# Fitting a minibinder to a bacterial toxin 28 domain

A protein surface rich in lysine, glutamate and aspartate is comfortable in water. To cover it, a binder must make up for the water it displaces from those charges while also fitting the nonpolar side chains scattered among them. That is the problem posed by this mostly helical site on a bacterial toxin 28 domain-containing protein.

The target sequence: MKAANKIKYIESLLTPAQKKSIKRIDNNIQDHLTDGDFSGTKRDLEGNPVPKKGQPGKYWNHLDEMLNTYQSLNNSTRSIENSLTNPNLDKKVRVYLESKLKEANLQINKIEDLFDDYGGIQNWIKK

The starting minibinder, 65 residues long: SFALLKGMSQPDQNLVQQFILARELLQALGQPSVEEALEVVRERQAQREASRRARGDDDYRDRHR

A model of the two together, with the target as the first chain:
Amino acid sequence: MKAANKIKYIESLLTPAQKKSIKRIDNNIQDHLTDGDFSGTKRDLEGNPVPKKGQPGKYWNHLDEMLNTYQSLNNSTRSIENSLTNPNLDKKVRVYLESKLKEANLQINKIEDLFDDYGGIQNWIKK
Amino acid sequence: SFALLKGMSQPDQNLVQQFILARELLQALGQPSVEEALEVVRERQAQREASRRARGDDDYRDRHR
């Protein structure tokens, strides 16, 4: 695992704040951006939410979770962008953070695409 | 272009995107290798699977019924 060891070394150079932002991105992708999260959100947008098993009249709110995920990703990317303004940032850390930023932005774009047929995501975000 | 991924499931799209980004990262680090990029992605997938087992199957199934 030669490349994996190099990546783990770079990860050891991250500040606690950088680690927190990266973990938040990874957790959102892993736990909140599956097929079910997208299909459940689409069902909410169409007025057909997923009922909770064993709880008559109660429904999952995938839309709220997706909007929270979207805002969490945007907050994480903003934090990483702030880190990238440091001129003294280690070169390998910079490359790693830029790669993570790309990964997060791809997910942000997928979320935005989901809302394109429903008036665009900005119409659904609470002020 | 990621447009060709549109027909794939989200986990599959995420996997292909992770591979492309792993290749770009390794290339920027002077270490371009398809096999090493695949190893990075495989390790991330293994961690994801371990995390899902820790959460339990019942919660996941109910949520995505």

All structures and binding effects described here are computed predictions, with no laboratory measurement behind them. Each trial makes one swap in the template, meaning the best design so far, and is judged against it.

## The binder's fourth helix

D62N in the binder is expected to leave affinity for the target intact. The aspartate, in helix 4, shares a backbone hydrogen bond with target W60, whereas its neutral counterpart asparagine only grazes that residue. Neither the charge nor the bond seems to count for much, and the template keeps D62.

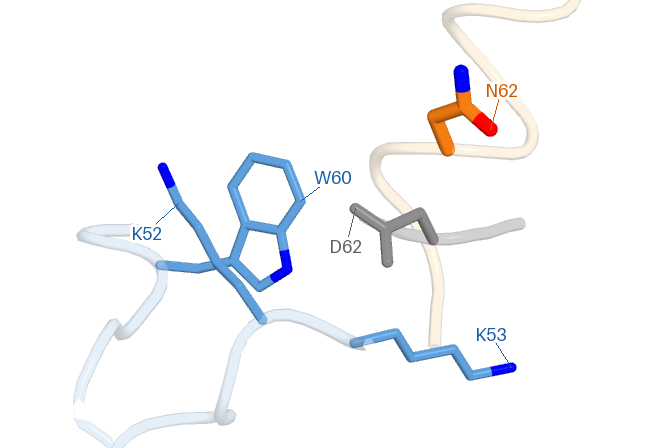
D62N beside target K52, K53 and W60, with the old side chain in gray, the new one in orange and target residues in blue. In every panel, a dashed line is a polar contact in that particular model; a bond that most other predictions lack is treated as absent in the text.

Adding D62R to the binder should make binding no different. Arginine gives up the bond to target W60 and rests against target H32 instead. Since even a charge reversal is tolerated, position 62 probably contributes little. The template is unchanged.

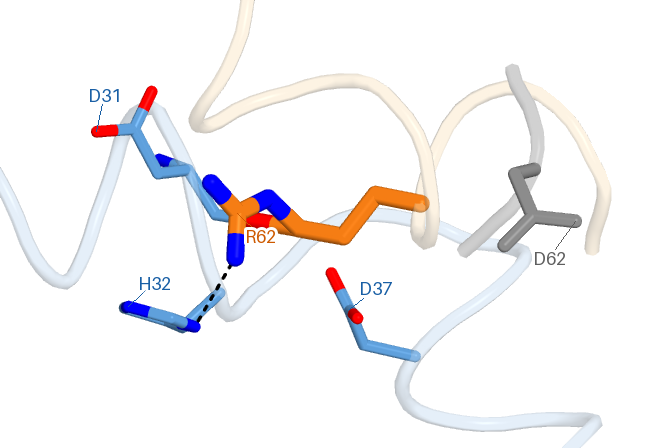
D62R near target D31, H32 and D37, with the old binder overlaid on the new pose.

## Across the target's helical face

In this model, L21Y appears to leave the binder worse at binding the target. The leucine, in helix 2, lies against target K102 and E103, whose charged tips sit on hydrocarbon stems that can suit a nonpolar neighbor. With tyrosine, the binder cannot be placed reliably. The ring may be too bulky, though there are no dependable contacts to confirm it. L21 stays.

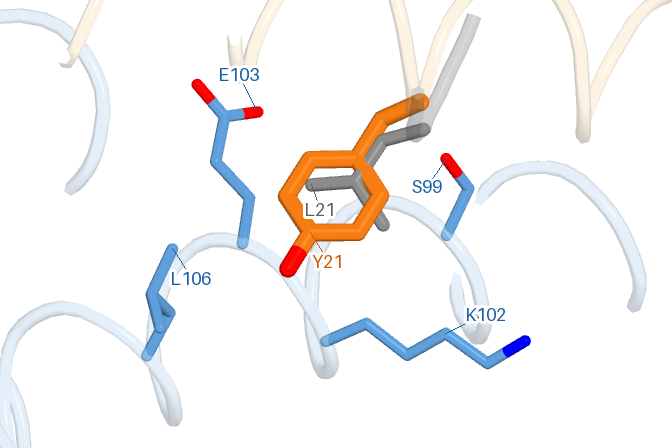
L21Y with target S99, K102, E103 and L106.

Per the model, E43M probably leaves recognition of the target intact. This helix 3 glutamate forms a salt bridge with target K8, which methionine exchanges for packing against target A4 and K8. Elsewhere, binder Q17 gains a hydrogen bond to target Q107, while binder Q31, R63 and H64 lose contacts. The changes may roughly cancel, and the swap is not kept.

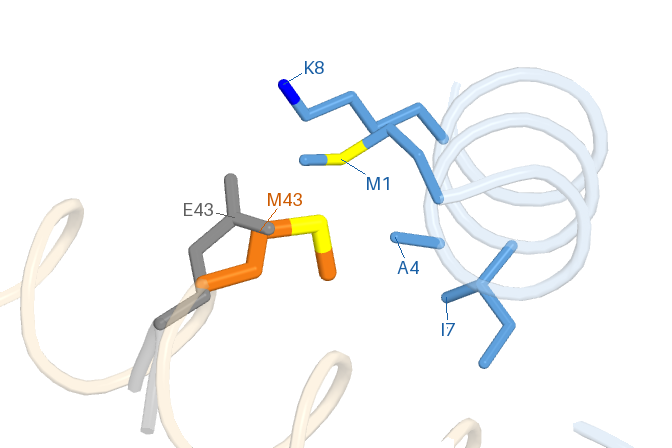
E43M with target M1, A4, I7 and K8.

L21K in the binder is expected to lower affinity for the target sharply. Leucine's fit against target K102 and E103 gives way to a complex with no trustworthy arrangement. Lysine could in principle pair with the glutamate, but it also brings a positive charge near the target's lysine and is costly to remove from water, which may explain the large drop. The template keeps its leucine.

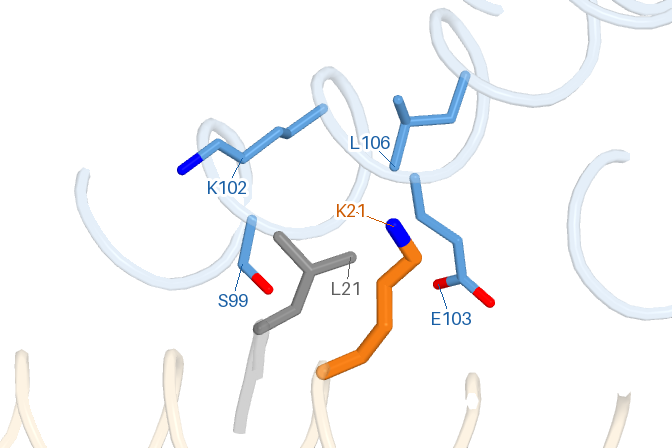
L21K with target S99, K102, E103 and L106.

Adding L25V to the binder should make binding weaker. One turn along helix 2 from position 21, L25 nestles among target I7, V95, Y96 and S99, a largely nonpolar patch. The valine variant's placement is uncertain, so its contacts cannot be read. Valine is shorter and less favorable in a helix, and either property could be responsible. L25 is retained.

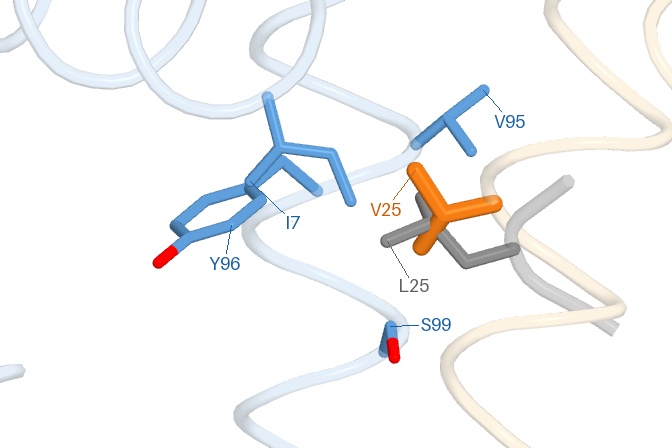
L25V among target I7, V95, Y96 and S99.

In this model, R44Y appears to leave the binder no better or worse at binding the target. The helix 3 arginine forms a salt bridge with target E103 but also sits near the like charge of target K100. Tyrosine finds no lasting partner, so an attraction and a repulsion vanish together, perhaps offsetting each other. Binder Q17 also shifts its hydrogen bond from target K110 to Q107. R44 remains.

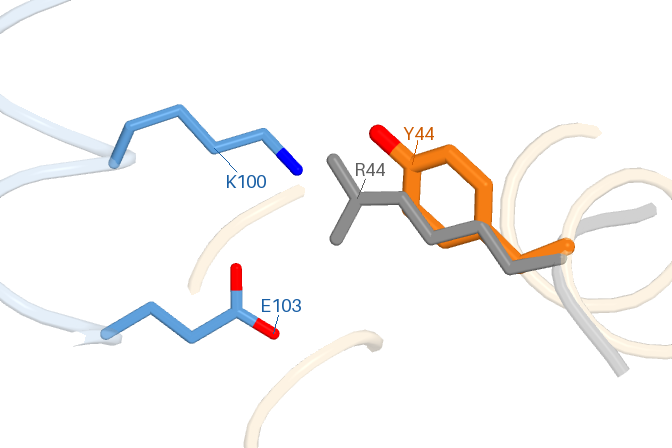
R44Y near target K100 and E103.

Per the model, E43Y probably enhances recognition of the target. In place of glutamate's salt bridge to target K8, tyrosine lies along target A4, I7, K8 and E11 and hydrogen bonds to E11. Nearby, binder E39 now reaches target M1 and the backbone of K2 and A3, although binder L26 loses touch with target A3.

Methionine packed here without a predicted gain, so the benefit plausibly comes from tyrosine's broad ring, its hydroxyl, or both. That combination suits a helix offering nonpolar surface beside a carboxylate. Y43 joins the template.

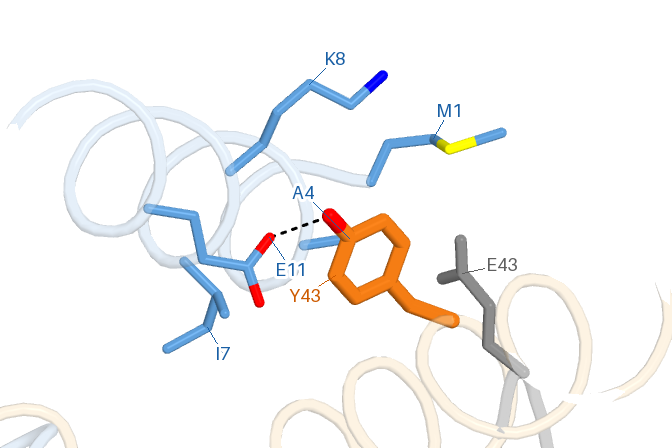
E43Y with target M1, A4, I7, K8 and E11.

## The binder's connecting loop and tail

Q31M in the binder is expected to raise affinity for the target by a large margin. In the current template, this glutamine in the loop between helices 2 and 3 has no consistent hold on the target. Methionine settles against target K2, A3 and K6. Binder L26 also regains target A3, and binder L29 adds a backbone hydrogen bond with target K6.

A flexible, nonpolar side chain seems well matched to a surface made of an alanine and lysine stems. M31 is carried forward alongside Y43.

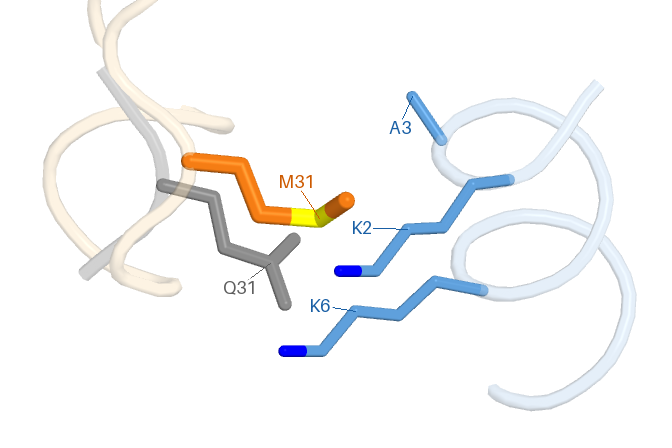
Q31M with target K2, A3 and K6.

Adding M31W to the binder should make binding weaker. Tryptophan keeps the contact with target K6 but lets go of K2 and A3. Binder L29 picks up target V95 while losing its backbone bond with K6. The rigid ring probably cannot follow the surface as methionine does, despite its greater size, so M31 stays.

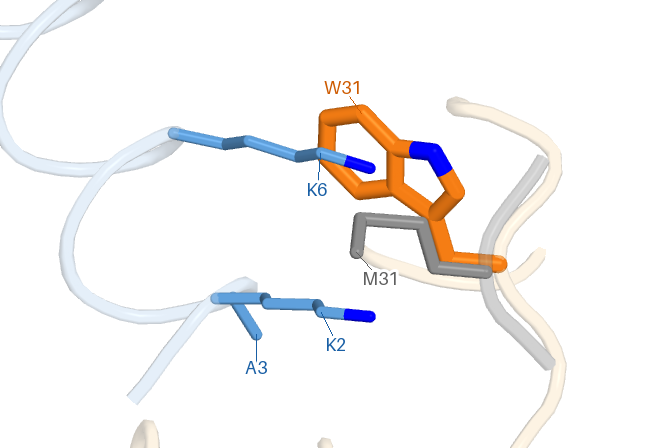
M31W with target K2, A3 and K6.

In this model, R65Y appears to leave binding no better or worse. The arginine at the binder's C terminus only brushes target V50, W60 and E65, and tyrosine just skims V50. With so little contact on either side of the swap, there seems little to gain or lose. The template is unchanged.

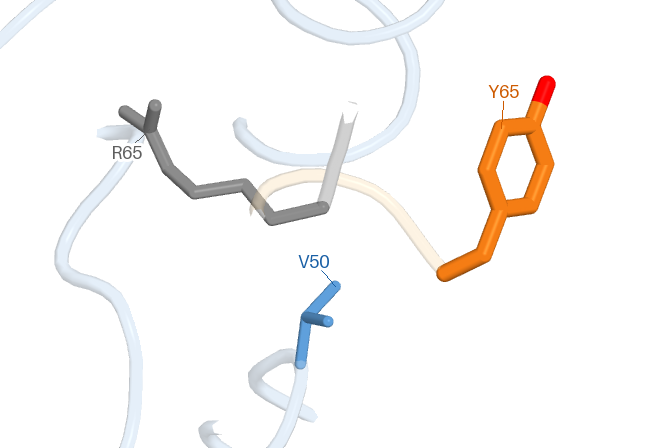
R65Y near target V50, with the old binder overlaid on the new pose.

Per the model, R65W probably leaves recognition of the target intact. Of the arginine's faint contacts, tryptophan retains only a glancing one with target E65. A large ring generally needs somewhere to bury itself, and this chain end apparently offers no such place. R65 stays.

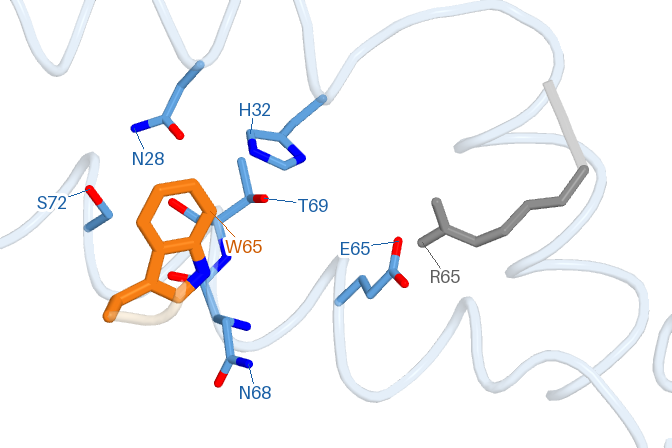
R65W near target N28, H32, E65, N68, T69 and S72, with the old binder overlaid on the new pose.

## Along the binder's second helix

L21F in the binder is expected to lower affinity for the target. Phenylalanine preserves leucine's contacts with target K102 and E103 and even reaches L106, but binder N14 loses its hydrogen bond to target K110. The ring may nudge helix 2 enough to disturb that polar contact. With tyrosine and lysine also predicted to bind less well, the position seems to prefer a compact aliphatic side chain. L21 remains.

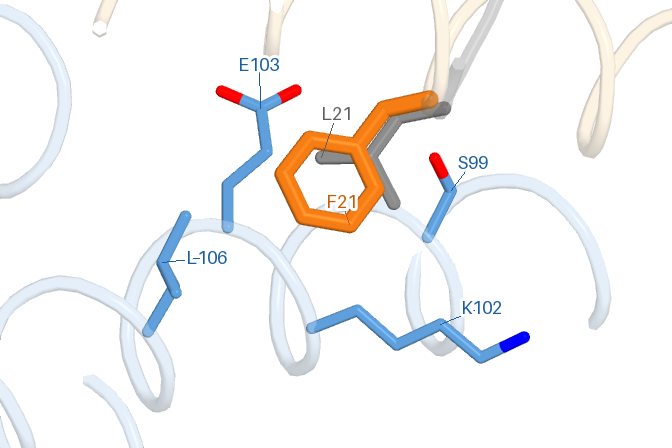
L21F with target S99, K102, E103 and L106.

Adding Q10N to the binder should make binding weaker. Early in helix 2, the glutamine fits against target T34, D35 and F38, with a backbone hydrogen bond to D35 and a hydrogen bond to K110. Asparagine holds none of these. Binder N14 also loses target K110, bonding to the backbone of target L33 instead. Asparagine carries the same amide on a chain one carbon shorter, so reach is the likely issue. Q10 is kept.

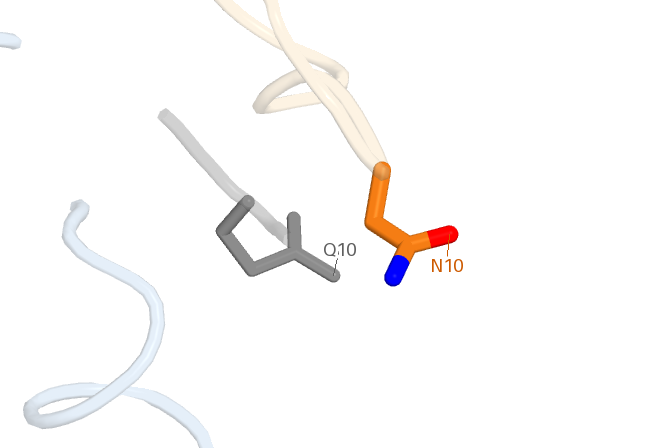
Q10N, with the old binder overlaid on the new pose and no target residue near enough to draw.

In this model, L29M appears to leave the binder worse at binding the target. At the far end of helix 2, leucine touches target I10 and K92 and shares a backbone hydrogen bond with K6. Methionine lies against K6 and I10, but both the bond and the K92 contact disappear. Leucine's branched tip may be better at spanning the neighboring target helices. The template keeps L29.

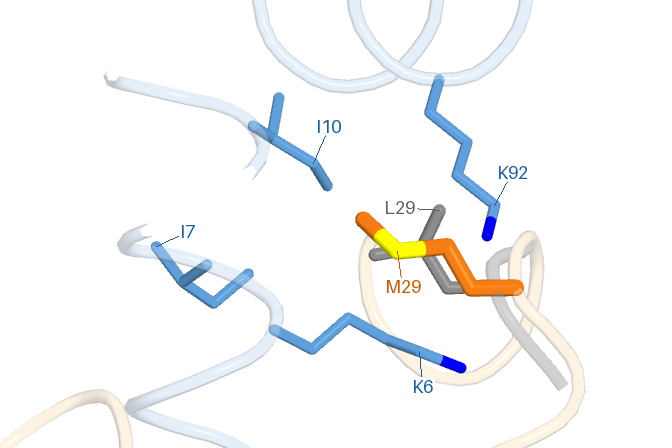
L29M with target K6, I7, I10 and K92.

## The binder's third and fourth helices

Per the model, E36A probably enhances recognition of the target. The helix 3 glutamate leans on target A3, while alanine scarcely reaches it, so the local contact does not explain the result. Elsewhere, binder E39 gains a hydrogen bond to the backbone of target A4 and binder R44 a salt bridge with target D26, while binder L26 loses target A3. A smaller side chain may let helix 3 seat more favorably. A36 enters the template.

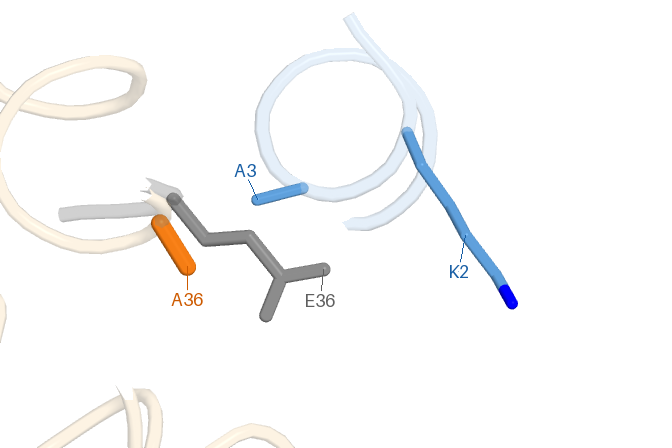
E36A beside target K2 and A3.

R48V in the binder is expected to leave affinity for the target intact. In this template, the helix 3 arginine forms salt bridges with target D26 and E103 and a backbone hydrogen bond with Q30, but lies near the positive K100. Valine simply rests against target D26 and Q30. Binder R44 takes over the bridge to E103, releasing target E11 and Y96. That handover, with relief of the repulsion, may cushion the loss. R48 stays.

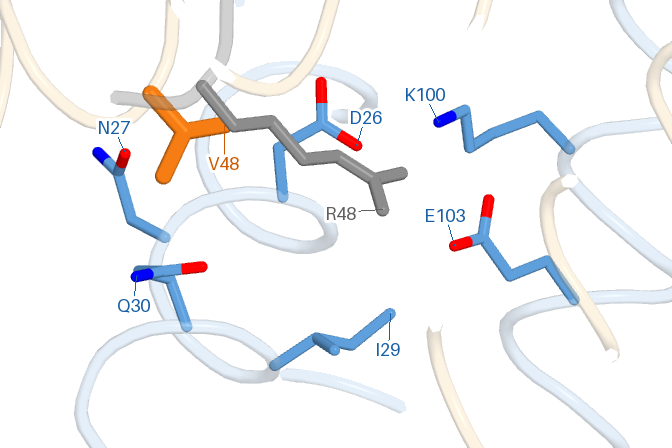
R48V with target D26, N27, I29, Q30, K100 and E103.

Adding H64R to the binder should make binding no different. The helix 4 histidine has no stable partner in this template. Arginine reaches target W60, but binder R65 loses its own contact with that ring, so one arginine seems merely to replace another. Binder D57 also comes near the like charge of target D31. The swap is not adopted.

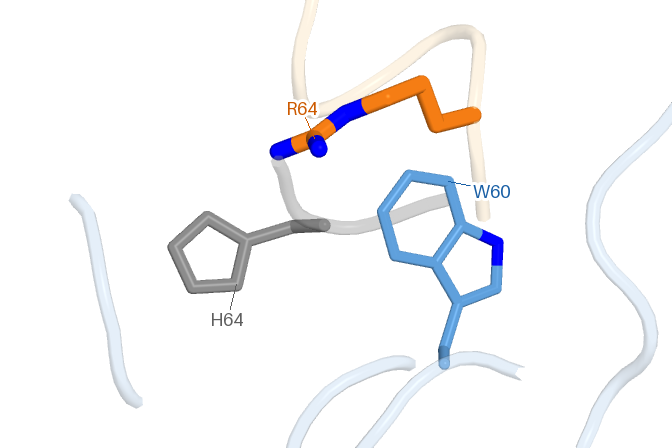
H64R beside target W60, with the old binder overlaid on the new pose.

## The interface as a whole

The best design of the series combines Q31M, E36A and E43Y, and it is predicted to bind far better than the starting design.

Its sequence: SFALLKGMSQPDQNLVQQFILARELLQALGMPSVEAALEVVRYRQAQREASRRARGDDDYRDRHR

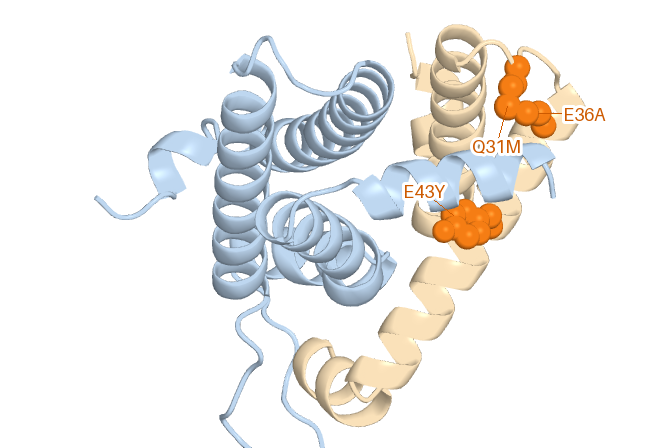
The whole final complex, with the target in pale blue, the binder in pale orange and the side chains changed by Q31M, E36A and E43Y as orange spheres.

The predictions favor a binder whose second helix presents closely fitted leucines: L21 against target K102 and E103, L25 in the patch around target I7, V95 and Y96, and L29 between target I10 and K92. The polar end of that helix calls for glutamine's reach at position 10, toward target T34, D35 and F38, with binder N14 hydrogen bonding to target Q107 and K110.

Along the target's N-terminal helix, the predictions favor a flexible nonpolar methionine at binder position 31, a small alanine at 36, and a tyrosine at 43 that both covers the surface and bonds to target E11. Binder R44 and R48 meet the target's acidic residues, yet each tolerates the one replacement tried. Positions 62, 64 and 65 are similarly indifferent to the swaps tested.

The changes to avoid, by these predictions, are lysine or an aromatic ring at binder position 21, shorter side chains at 10 and 25, methionine at 29 and tryptophan at 31. Despite its many charges, this target appears to reward nonpolar contact, provided the side chain's length and shape match the spot it covers.